# Shaping a minibinder against a Flavobacteriales thioesterase domain protein

The target, a thioesterase domain-containing protein from Flavobacteriales: MSINRTRTFSWEDPNKTLEEAKKLNGYEFLMQVLEGNLPMAPIQETISSRVVSVEKGQVIFELKGEEFHYNPIGSVHGGIISTVLDSAIGCSLLSTLEIGESFTSLDLKVNFLRRITADTPPLTTKTKIIHKGRTTAYLECELLDAEGKLYAHAVSNCMIFR

The starting minibinder, 89 residues long: GRKRLENIVLRAIRARAVNDAGERVEKQSVLRLDKDDSEAERRAKAEREAEKFAKELRKALAENGVSDPVEILVYLGDTILPLMVQPPS

Structure prediction before any mutation:
Amino acid sequence: MSINRTRTFSWEDPNKTLEEAKKLNGYEFLMQVLEGNLPMAPIQETISSRVVSVEKGQVIFELKGEEFHYNPIGSVHGGIISTVLDSAIGCSLLSTLEIGESFTSLDLKVNFLRRITADTPPLTTKTKIIHKGRTTAYLECELLDAEGKLYAHAVSNCMIFR
Amino acid sequence: GRKRLENIVLRAIRARAVNDAGERVEKQSVLRLDKDDSEAERRAKAEREAEKFAKELRKALAENGVSDPVEILVYLGDTILPLMVQPPS
């Protein structure tokens, strides 16, 4: 049985989204994304990950494993997992930032703790802002199933610009 | 105002299906909660929004040629509440 898989996706001009995002604080921007008034970042279309909750300081992403996420040995690639955790960390920090503030990640360390396949139920992120100063922030993020089982964990240092 | 906006928590309610032609069908609704809602209030709001979404979903499933049952996922923060919806005959 040799049935090829096909996946198609599209995205809007990210510079247009950035122009609109600059008019909003981070929390307002992320609410507009979840409500469907602004598009997700194109990376989320690329990996088929979604924002599913927006709260100041806690933006939750979903990861549902699919075949197109697979490494050569049949599980969701660590890079996909890392992208979802990085997104949740960054958006959770962003949700606390004011107009004119921005951030960048300085590092990301990920621990892959439990195998994820297409049979794994949807997983969600849970982020904690461990420390947020004027210039730097330190965050952690867990990737969990609905029963609280831990699949992956990350930490990241970020820099805040004004 | 701004203080009320900061008390809002948005949660997704989602359904994903593949129609009989093999096309992906996705629908979403957004549940709005107040941080000060009790657990009972949050649950009641989620149930009402999920029921409203399920009624709208059945219509969309018929219009898009989906004949298999479809799972609704209600995202309640770190928990997910699944519900099943049967397409109309």

The binder's first strand pairs with the backbone of target V52 and V54. On one side lie the target's helical residues Y27, M31, L34 and E35; on the other, a sheet surface bearing E62 and T124. All structures and binding outcomes here are computed, not measured.

Each trial makes one or more swaps in the reference, the best binder so far, which is initially the starting design.

## The paired strand and its neighbors

Trial 1 swaps L to R at position 10 and Y to F at position 75. Computationally, this binder compares unfavorably with the reference. Binder L10 rests against target M31, L34 and E35. Arginine keeps the backbone pairing and adds a hydrogen bond to target Y27 and a salt bridge to E35, but gives up L34. Binder F75, lacking a hydroxyl, loses the hydrogen bond to target E62. Either loss could outweigh the new polar contacts.

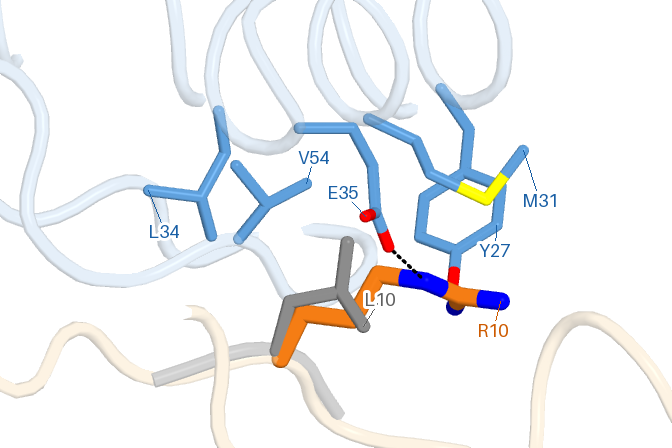
L to R at position 10, with the old side chain gray, the new one orange, and target Y27, M31, L34, E35 and V54 blue. The close-ups each come from a single predicted structure, whose polar contacts are dashed; the text goes by what most predictions agree on, which may be fewer bonds.

Trial 2 swaps A to F at position 12. Should the binder carry this swap, its predicted affinity falls sharply. Binder A12 pairs with the backbone of target V52 and sits against that residue. With phenylalanine, no reliable bound arrangement emerges, suggesting too little room for a ring.

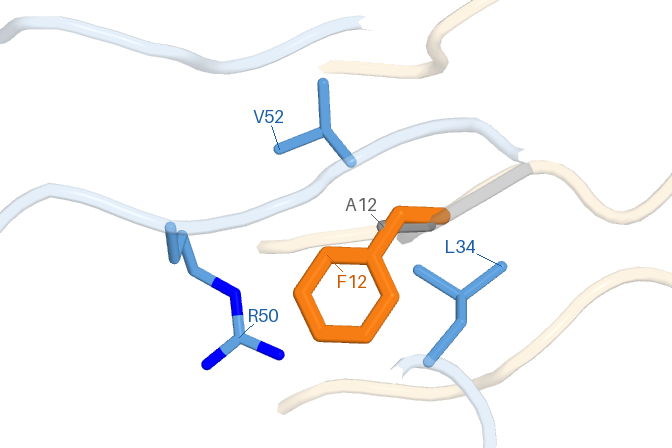
A to F at position 12, beside target L34, R50 and V52.

In trial 3, the binder bearing L to F at position 10 and I to Y at position 80 is predicted to engage the target about as tightly as the reference does. Binder F10 retains target M31 and E35 while exchanging L34 for Y27. Binder Y80 trades target T124 for A146 and hydrogen-bonds to the backbone of P122. These exchanges may be individually neutral or may cancel.

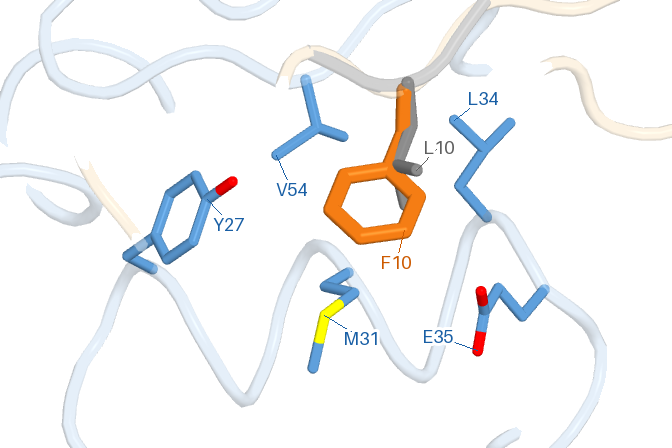
L to F at position 10, among target Y27, M31, L34, E35 and V54.

Trial 4 swaps V to Y at position 9, L to V at position 10 and Q to L at position 28. Computed binding is far poorer than the reference's. Originally, binder V9 touches target E55, binder L10 reaches the helical patch, and binder Q28 hydrogen-bonds to the backbone of target L34. The variant cannot be placed dependably, so the cause is unresolved, although valine has less reach and a leucine side chain cannot hydrogen-bond.

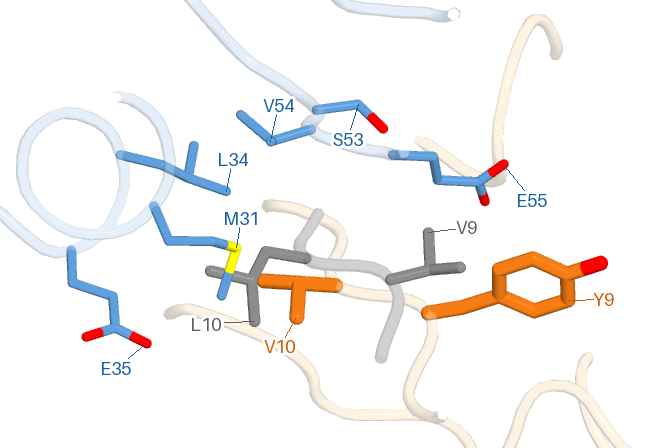
L to V at position 10 and V to Y at position 9, with target M31, L34, E35 and E55.

Trial 5 swaps L to F at position 10 and Q to V at position 28. With both, expected affinity drops steeply, and the bound geometry is uncertain. Since F10 is tolerated in trial 3, suspicion falls on removing the glutamine that bonds to target L34, though that swap is not tested alone.

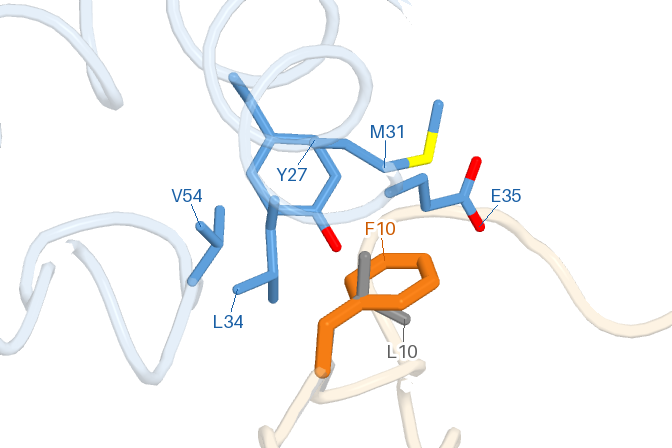
L to F at position 10, shown with target Y27, M31, L34, E35 and V54.

## The N-terminal loop

In trial 6, the binder bearing L to P at position 5 and A to E at position 40 is modelled to hold the target about as tightly as the reference does. Proline loses leucine's packing against target E28 and M31 but preserves the backbone hydrogen bond to Y27, so that packing may be dispensable. Binder position 40 makes no lasting target contact either way.

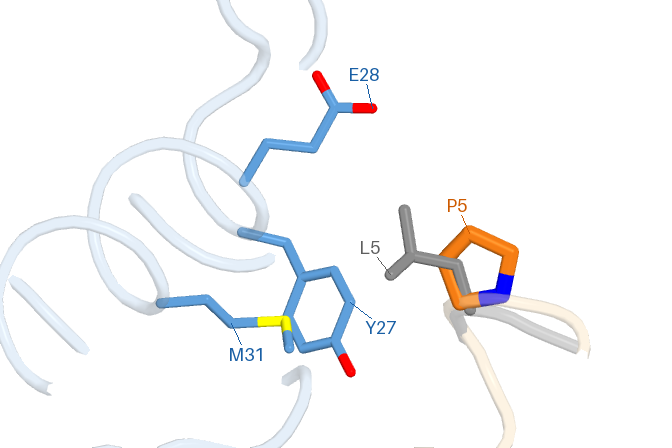
L to P at position 5, near target Y27, E28 and M31.

Trial 7 swaps E to N at position 6. Computationally, it binds comparably to the reference. A salt bridge with target K56 becomes a hydrogen bond, and binder E26 loses its bridge to target R50. Neither charge pair appears essential, perhaps because water competes for these groups.

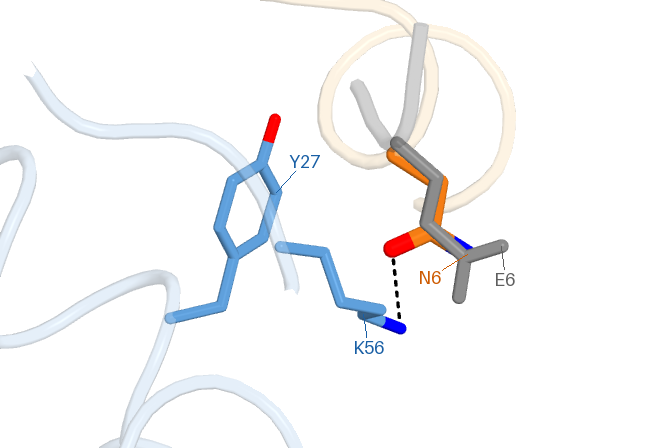
E to N at position 6, with target Y27 and K56.

## The middle of the paired strand

Trial 8 swaps A to F at position 12 and G to R at position 77. Should the binder carry both, its predicted affinity plunges. Binder G77 originally only grazes target I60 and T124, and the variant yields no trustworthy complex. F12 alone is enough for such a result, so little can be learned about the arginine.

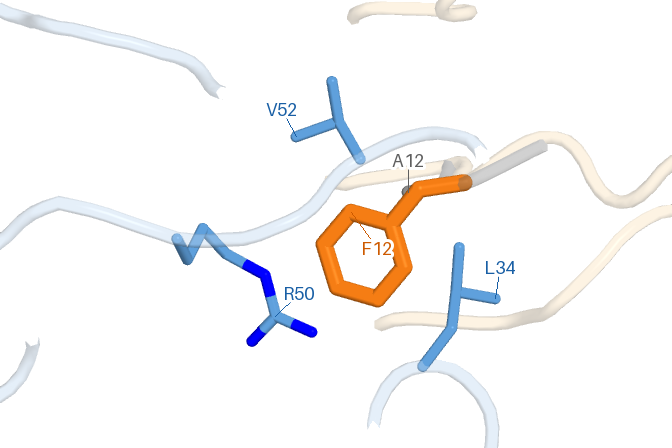
A to F at position 12, with target L34, R50 and V52.

In trial 9, the binder bearing A to L at position 12 and R to N at position 32 is predicted to engage far less tightly than the reference does. Again, no convincing placement emerges. Leucine may crowd target V52, as suspected for phenylalanine, but neutral asparagine also cannot keep binder R32's salt bridge to target E35.

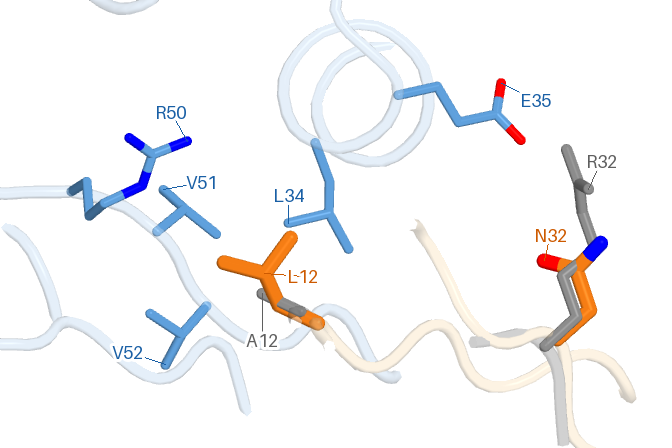
A to L at position 12 and R to N at position 32, near target L34, E35, R50 and V52.

Trial 10 swaps R to M at position 11. Its computed binding compares unfavorably with the reference. Arginine hydrogen-bonds to target S53, whereas methionine merely brushes L34, V52 and S53. Binder Q28 also loses its bond to target L34. A new salt bridge from binder K35 to target E55 apparently fails to compensate. The starting design remains the reference.

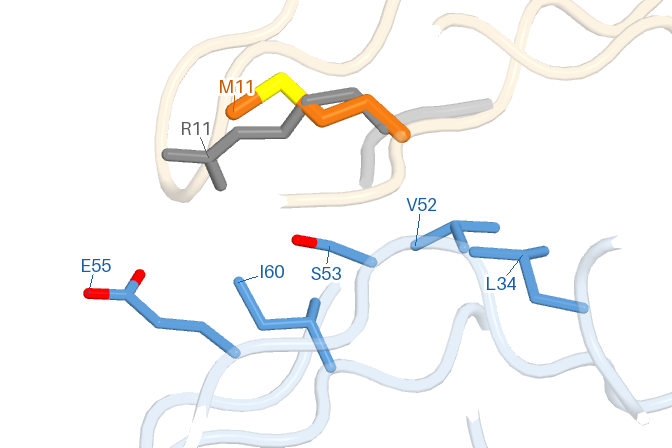
R to M at position 11, beside target L34, V52, S53, E55 and I60.

## The loop beside the target's sheet

Trial 11 swaps D to N at position 78. With this swap, predicted affinity rises, and the variant becomes the reference. Aspartate makes only glancing contact with target K126 and D145. Asparagine hydrogen-bonds to target T124 and the backbone of T125. The likely advantage is that an amide, similar in size to the carboxylate, can donate hydrogen bonds as well as accept them.

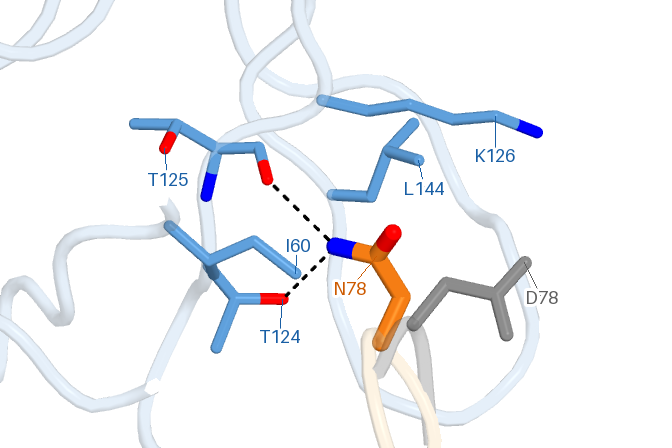
D to N at position 78, with target I60, T124, T125, K126 and L144.

## Side chains along the first strand

In trial 12, the binder bearing L to S at position 10 is expected to engage less tightly than the reference does. Serine still touches target M31 and pairs with V54, but loses L34, E35 and the backbone hydrogen bond to S53. A small polar side chain probably covers this patch too poorly.

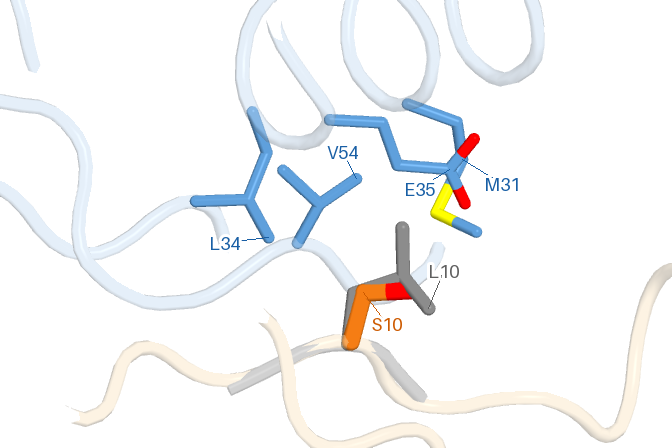
L to S at position 10, facing target M31, L34, E35 and V54.

Trial 13 swaps N to S at position 7, R to V at position 11 and R to K at position 14. Computationally, it binds less well than the reference. Binder position 7 loses a faint contact with target Y27. Binder K14 keeps the reference's salt bridge to target E62 and stays near the like-charged R50, but no longer packs against it. Binder V11 loses the hydrogen bond to target S53, echoing trial 10, though any of the swaps could contribute.

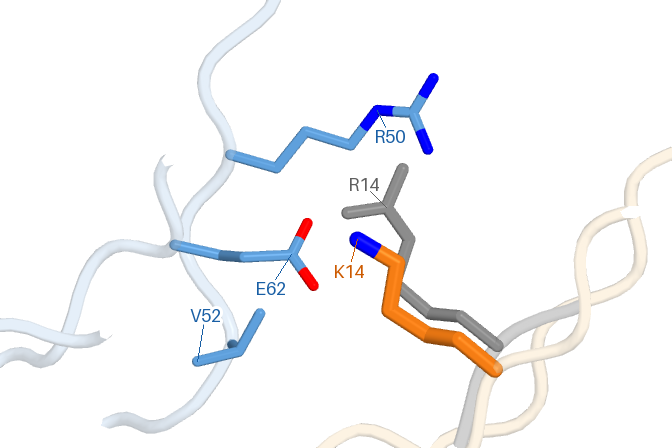
R to K at position 14, near target R50, V52 and E62.

## The scaffold and the helical rim

Trial 14 swaps K to F at position 27 and A to E at position 40. Should the binder carry both, its predicted affinity rises, so they join N78 in the reference. Neither position steadily touches the target, before or after. Binder L5 gains packing against target Y27, but the contacts do not clearly explain the improvement.

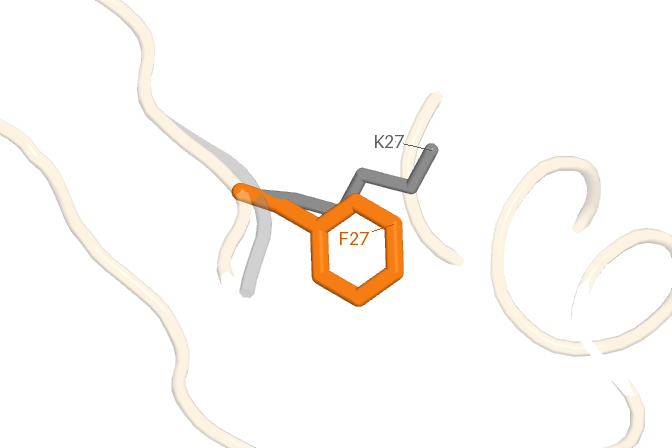
K to F at binder position 27, with no target residue near enough to draw.

In trial 15, the binder bearing L to P at position 5, I to T at position 8 and I to V at position 72 is predicted to engage more tightly than the reference does, and all three are kept. Binder P5 sheds packing against target Y27 and E28, while binder T8 gains target M31; both retain backbone hydrogen bonds to Y27. Position 72 stays out of steady contact. Elsewhere, binder E6 settles against target Y27, and binder V30 leaves target E35. Proline may stiffen the loop, but it brings no evident gain in trial 6, so credit belongs to the combination.

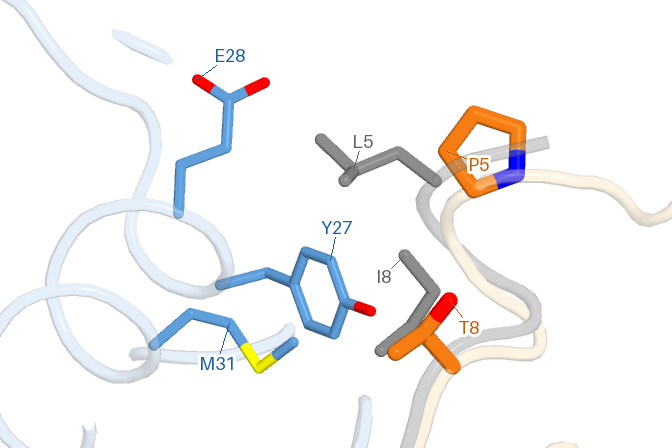
I to T at position 8 and L to P at position 5, with target Y27, E28 and M31.

## The whole interface

The best design comes from trial 15 and is predicted to bind far better than the start. It carries P5, T8, F27, E40, V72 and N78: GRKRPENTVLRAIRARAVNDAGERVEFQSVLRLDKDDSEEERRAKAEREAEKFAKELRKALAENGVSDPVEVLVYLGNTILPLMVQPPS

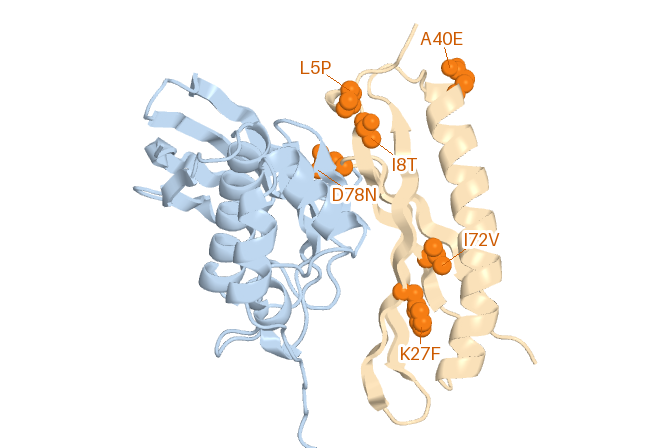
The final complex, with the target pale blue, the binder pale orange and the changed side chains as orange spheres.

The predictions favor a binder strand paired with target V52 and V54, carrying a sizeable hydrophobic residue at position 10, arginine at 11 to reach target S53, and a small alanine at 12. They also favor asparagine at 78, bonding to target T124 and T125. Binder Q28, R32 and Y75 supply polar contacts that seem worth keeping, though each is changed only alongside other swaps. The N-terminal loop is more permissive, with backbone bonds to target Y27 persisting through its swaps.

The predictions disfavor bulk at position 12, serine at 10 and nonpolar replacements at 11. Less certainly, they also argue against arginine at 10 and hydrophobic residues at 28.